# Minibinder mutations against a bacterial DUF2171 domain-containing protein

The target was a DUF2171 domain-containing protein from bacteria.

Target sequence: MSDVSKVREHMDVISSDHKSVGKVDHLDGAKIKLTRQSSPDGEHHHFIPTTWIGRVDQHVHLNRTGADVTAHWEHEARSAVQSR

Starting binder sequence: SSPLDILRAIVRAAERVRSPTAAMLVRFGASGFVFTHARRLSPAERRRVFRVFRRAIRRLRRRARRDPELRRYHRFLAGLFRDALEDVRRAARQ

All structures here were modeled, and every effect on binding is a prediction drawn from them rather than a measurement.

## Candidate 1: R72P

Arg72, in the binder's fourth helix, lay against the target's Asp41. With R72P the predicted effect was positive, and this candidate became the parent. Pro72 still touched Asp41, so the contacts did not explain the gain. Proline's rigid ring may have suited the local backbone shape.

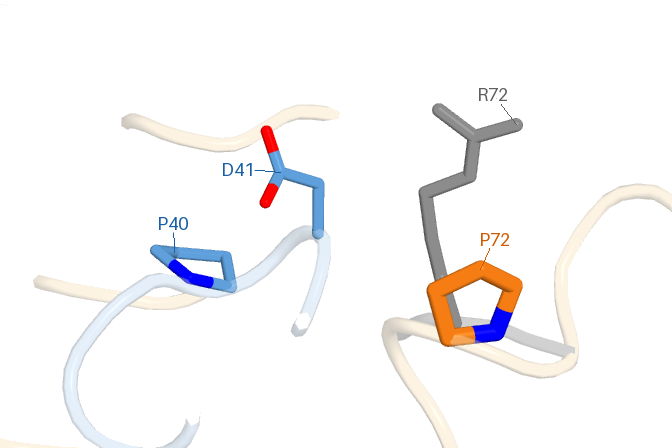
R72P near the target's Pro40 and Asp41, with the old side chain in gray, the new one in orange and target residues in blue. Each close-up shows one of several predicted models, with close polar atoms joined by dashes; the description keeps to bonds found in a majority of the models.

## Candidate 2: D87F

D87F replaced an aspartate in the binder's fourth helix that had no consistent target contact. Predicted binding was much weaker, and the parent stayed. Phe87 found no steady partner either, while the binder's Arg27 and Ser31 lost their packing against the target's Val21 and Lys19, respectively. Any effect was presumably indirect.

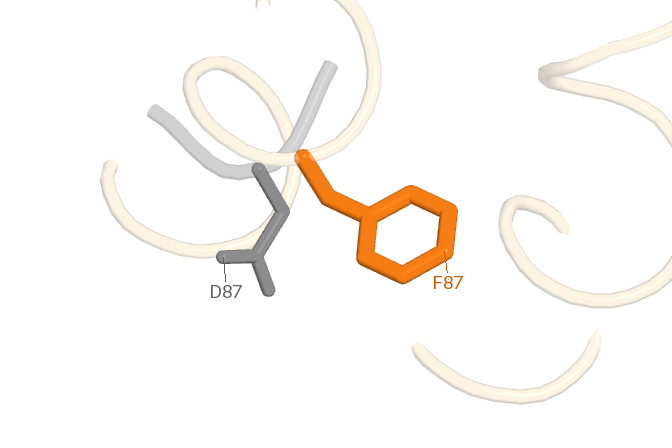
D87F, with no target residue near enough to draw.

## Candidate 3: F28I

Phe28, in the binder's second helix, nestled against the target's Lys19, Val21, Gly66 and Thr70. F28I was predicted to be severely damaging and was dropped. The binder could no longer be placed reliably. Isoleucine is also hydrophobic, but its shorter, branched side chain probably could not cover the same surface as a flat ring.

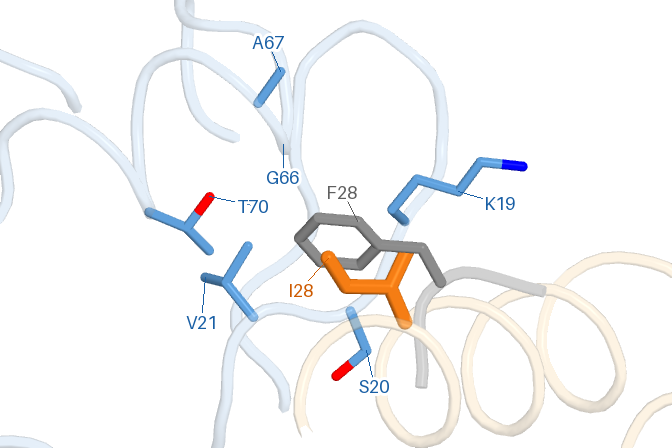
F28I beside target residues including Lys19, Val21, Gly66 and Thr70.

## Candidate 4: R27L+F35T

Both mutations fell in the binder's second helix. Arg27 hydrogen-bonded to the target's Ser20, including its backbone, and rested on Ser20 and Val21, while Phe35 leaned on the target's His18. This candidate was a far poorer predicted binder and was discarded. No dependable complex emerged. Leucine's side chain cannot form hydrogen bonds, and threonine offers less packing surface than phenylalanine, so either could have been responsible.

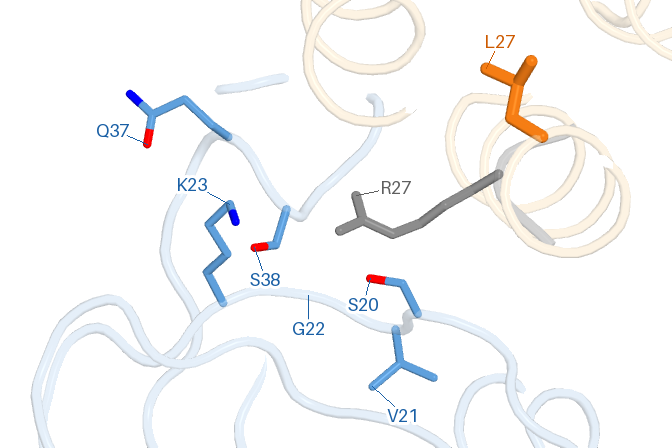
R27L overlaid on the parent's pose, near the target's Ser20, Val21 and Lys23.

## Candidate 5: A23K+F28Y

The binder's Ala23, also in the second helix, touched the target's Pro40, and Phe28 occupied the patch around the target's Lys19 and Thr70. The predicted effect of A23K+F28Y was strongly negative, so neither mutation was kept. The binding mode became uncertain. A long, charged lysine may have crowded Pro40, or tyrosine's hydroxyl may have fitted poorly.

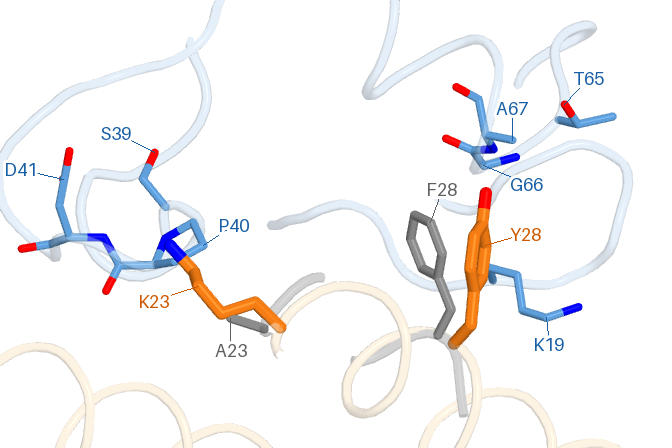
A23K+F28Y overlaid on the parent's pose, with target residues including Lys19, Pro40 and Gly66.

## Candidate 6: M24F+F28Y

This pair combined F28Y with a mutation one helical turn away, where the binder's Met24 reached the target's Pro40, Thr70 and Trp73. It was far inferior by the score and was set aside. The model gave no trustworthy placement. Two enlarged neighbors might have overfilled the interface, although tyrosine, still untested alone, could have been the whole problem.

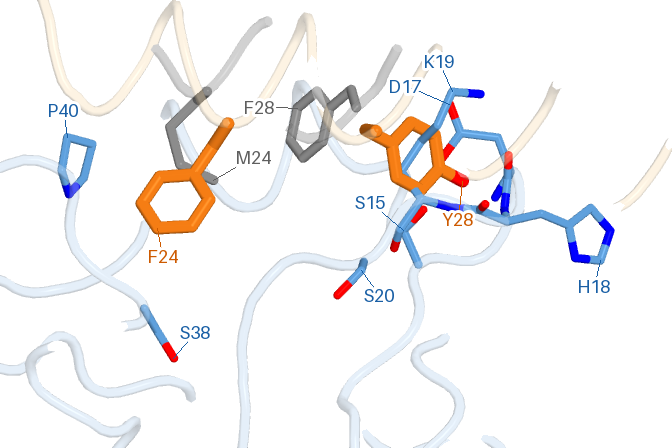
M24F+F28Y overlaid on the parent's pose, with target residues including Lys19, Ser20 and Pro40.

## Candidate 7: M24Q

M24Q put a polar side chain of similar length where the binder's methionine met the target's Pro40, Thr70 and Trp73. Predicted binding was far weaker, and the parent was retained.

Gln24 kept only Pro40. The binder's Pro20 lost its own contact with Pro40, and its Arg27 traded hydrogen bonds to the target's Ser20 for one to the backbone of Val21. An amide probably suited this largely nonpolar spot poorly, disturbing neighboring contacts as well.

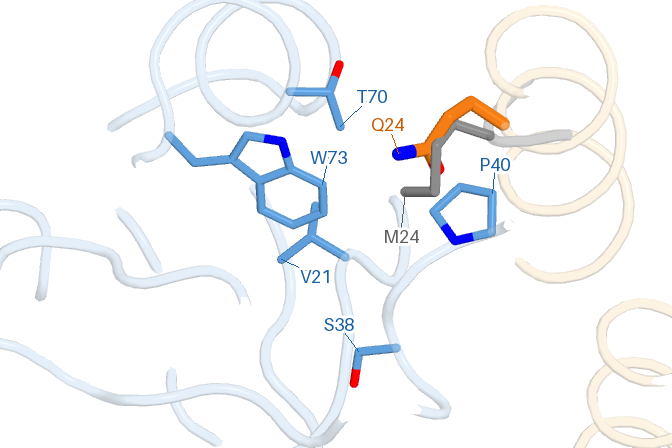
M24Q among target residues including Pro40, Thr70 and Trp73.

## Candidate 8: F76M

From the fourth helix, the binder's Phe76 covered the target's Ser38, Ser39 and Pro40. F76M produced a much poorer predicted binder and was not kept. Its position on the target was unresolved. Aromatic rings often pack well against proline and backbone, and flexible methionine likely could not supply that broad face.

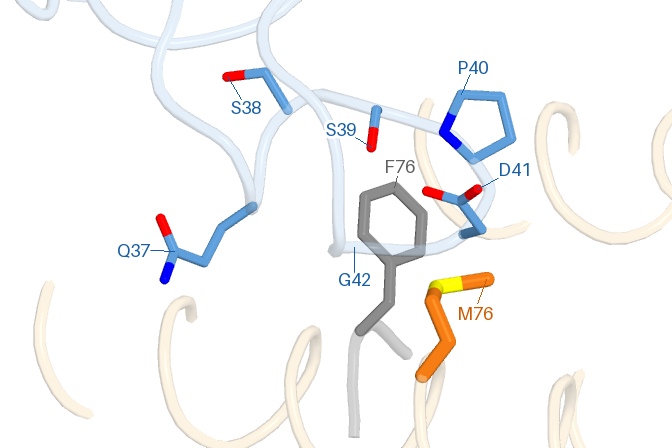
F76M alongside the target's Gln37 to Gly42.

## Candidate 9: R27E

R27E reversed the charge of the binder residue that hydrogen-bonded to the target's Ser20 and touched Val21. It was predicted to be highly damaging and was abandoned. No convincing docked arrangement remained. Arginine can donate a hydrogen bond to a backbone carbonyl, whereas charged glutamate's side chain only accepts, so this site may have needed a donor.

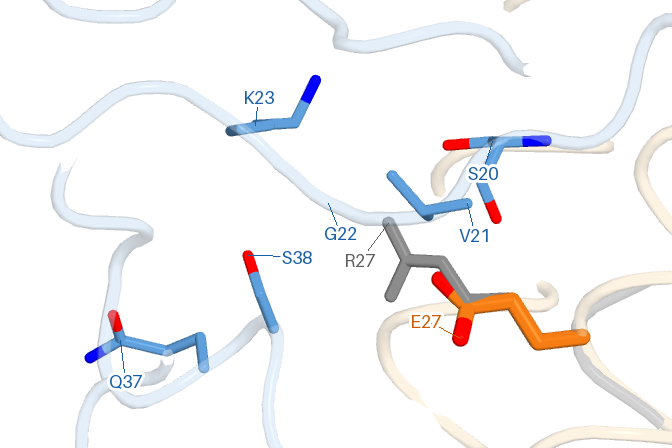
R27E overlaid on the parent's pose, near the target's Ser20, Val21 and Lys23.

## Candidate 10: M24L+F76M

The binder's Met24 and Phe76 both touched the target's Pro40, with Met24 also reaching Thr70 and Trp73, and Phe76 reaching Ser38 and Ser39. Together, M24L+F76M had a large negative predicted effect, and the parent stood. The complex was again poorly defined. F76M had done comparable harm alone, so this revealed little about leucine at position 24.

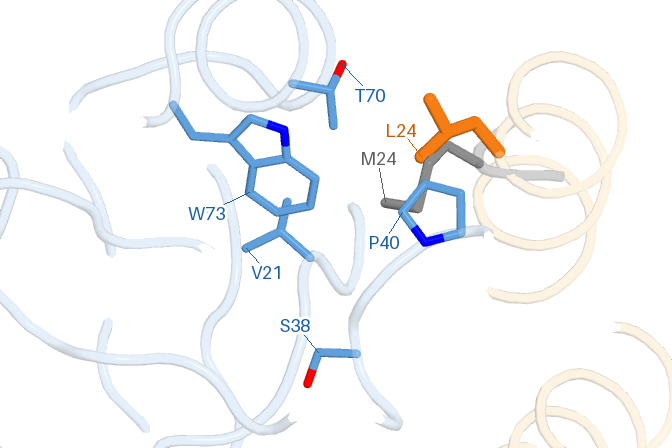
M24L near target residues including Pro40, Thr70 and Trp73.

## Candidate 11: E86R

E86R reversed the charge of a glutamate in the binder's fourth helix that had no consistent target contact. Predicted binding was stronger, and the mutation joined R72P in the parent. Arg86 sat near the target's Lys23, a pairing of like charges that would ordinarily repel. The contacts therefore did not account for the gain, though longer-range electrostatics may have contributed.

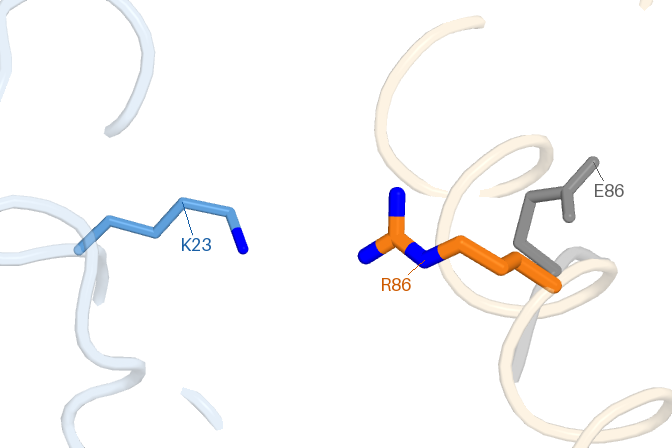
E86R and the target's Lys23.

## Candidate 12: F35Q+D83M

The binder's Phe35 rested on the target's His18, while Asp83, in its fourth helix, only grazed the target's Lys23. By the score, F35Q+D83M was greatly inferior, and it went no further. The binder had no reliable placement. Losing the ring beside His18 or the negative charge near Lys23 could each have mattered.

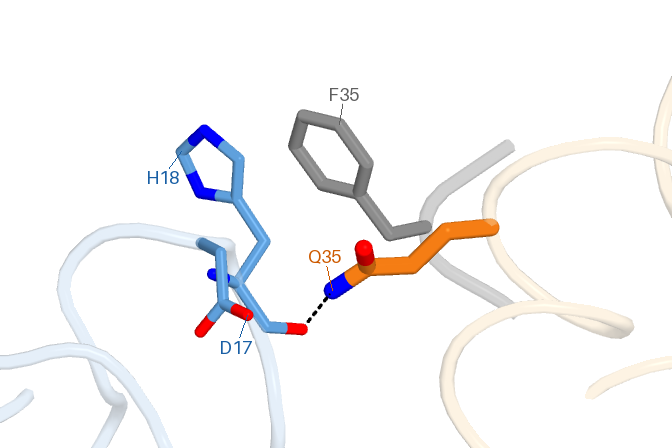
F35Q near the target's Asp17 and His18.

## Candidate 13: F28L+F76H

Two binder rings changed here: Phe28, against the target's Lys19, Val21, Gly66 and Thr70, and Phe76, against its Ser38, Ser39 and Pro40. Predicted binding was much weaker, so both phenylalanines stayed. The model could not settle on a complex. Leucine is not flat, and histidine is smaller and more polar, so both patches may have suffered.

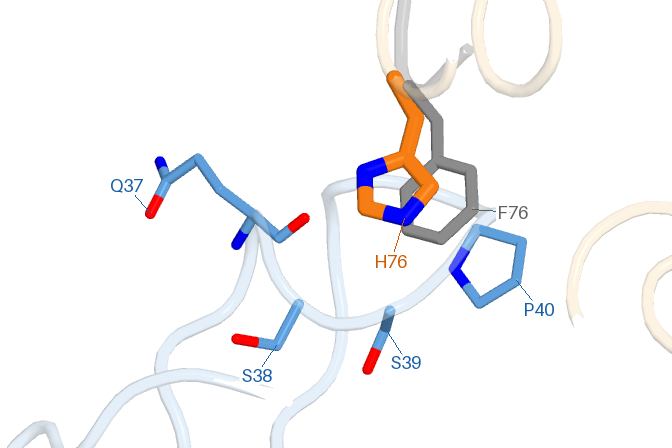
F76H overlaid on the parent's pose, beside the target's Gln37 to Pro40.

## Candidate 14: D87F

D87F returned in a parent that now carried Arg86, with the binder's Asp87 still lacking a steady target contact. The predicted effect was again strongly negative, and aspartate was retained. Phe87 made no lasting contact, and the binder's Arg27 once more lost the target's Val21. The cause remained unclear, though a bulky hydrophobic group might have altered how the binder's helices sat together.

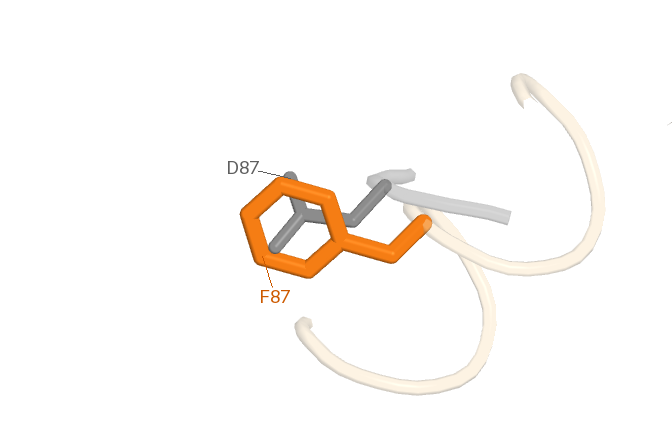
D87F, with no target residue within drawing distance.

## Candidate 15: R27N+L80A

The binder's Arg27 hydrogen-bonded to the target's Ser20 and touched Val21, whereas Leu80, in its fourth helix, had no regular target contact. R27N+L80A was predicted to be advantageous and became the parent.

Asn27 kept just the hydrogen bond to the Ser20 backbone, consistent with a need for a donor rather than a positive charge. The binder's Phe28 gained contact with Ser20, and two salt bridges appeared, from binder Asp83 to target Lys23 and from binder Arg86 to target Asp12. Smaller side chains may have let the fourth helix approach more closely, but neither mutation could be credited alone.

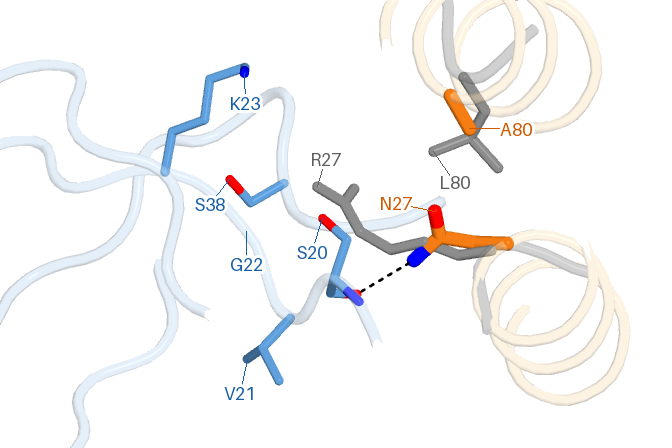
R27N+L80A with target residues including Ser20, Val21 and Lys23.

## Candidate 16: A23Y

A23Y placed a large ring where the binder's alanine touched the target's Pro40. The result was a poorer predicted binder, and the parent was unchanged. Tyr23 still met Pro40, and the binder's Tyr73 gained the target's Asp41. However, the binder's Pro20 lost Pro40 and its Met24 lost the target's Thr70, suggesting that the added bulk nudged the second helix outward.

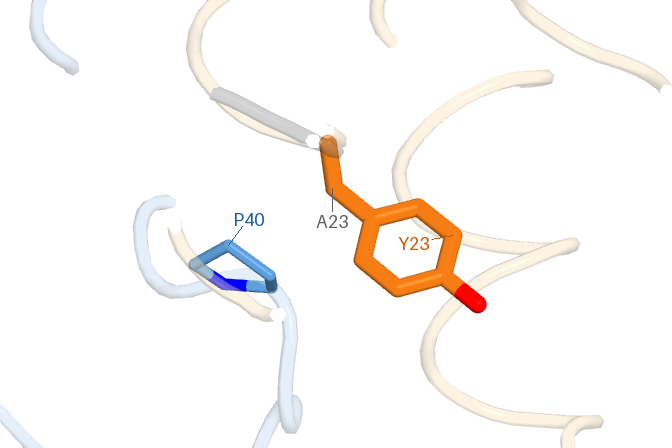
A23Y beside the target's Pro40.

## Candidate 17: S31F

Ser31, in the binder's second helix, fitted against the target's Lys19 and Ser20 and hydrogen-bonded to the Ser20 backbone. S31F was predicted to be very damaging and was dropped. Phe31 touched only Ser20, without the hydrogen bond, and the binder's Phe28 lost its contact with Ser20. A small hydroxyl-bearing residue probably allowed a close approach that the ring prevented.

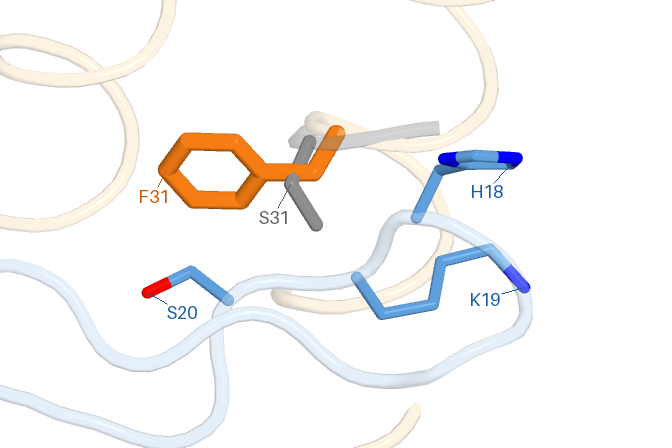
S31F next to the target's His18, Lys19 and Ser20.

## Candidate 18: P20Y+A23V

The binder's Pro20 and Ala23, both in the second helix, each touched the target's Pro40. P20Y+A23V was inferior by the score and was not adopted. Both new residues kept that contact, and Tyr20 also packed against and hydrogen-bonded to the target's His46. The contacts did not explain the decline. Crowding by valine, or its weaker preference for helices, may have contributed.

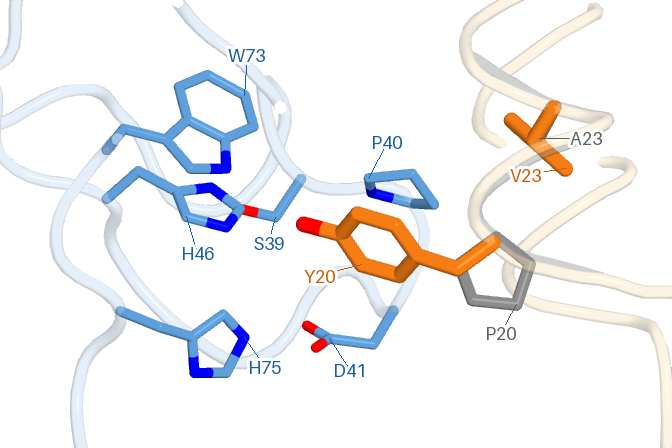
P20Y+A23V with target residues including Pro40, His46 and Trp73.

## The final design

Candidate 15 was the best overall, carrying R27N+R72P+L80A+E86R. It was a far better predicted binder than the starting design, with a confidently modeled interface.

Final binder sequence: SSPLDILRAIVRAAERVRSPTAAMLVNFGASGFVFTHARRLSPAERRRVFRVFRRAIRRLRRRARRDPELRPYHRFLAGAFRDALRDVRRAARQ

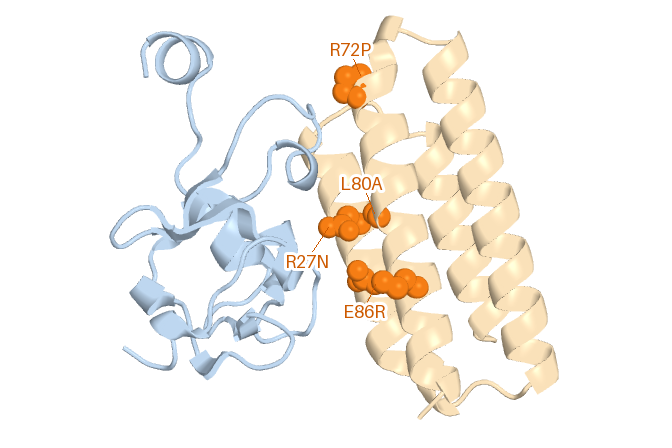
The final complex, with the target in pale blue, the binder in pale orange and side chains that differ from the start as orange spheres.

## What the predictions favor against this target

Around the target's Pro40, the predictions favor a nonpolar cluster of the binder's Pro20, Ala23, Met24, Tyr73 and Phe76, with Pro72 beside the target's Asp41. Position 23 appears best kept small, position 24 long and hydrophobic enough to reach the target's Thr70 and Trp73, and position 76 aromatic.

Along the target's His18 to Ser20, they favor phenylalanine at binder position 28, which also reaches the target's Gly66 and Thr70, and hydrogen bonds to the Ser20 backbone from a donor at 27 and a small serine at 31. The binder's Phe35 against His18 also seems worth keeping, although it was only changed alongside other residues.

At the edge, the binder's Asp83 and Arg86 complement the target's Lys23 and Asp12, respectively, though each also lies near a like charge. Those salt bridges appeared only once Asn27 and Ala80 were introduced together.

The predictions argue against replacing Phe28 or Phe76 even with other hydrophobic residues, adding bulk at 23 or 31, and placing glutamine at 24 or glutamate at 27. They also disfavor phenylalanine at 87, even though it made no steady contact with the target.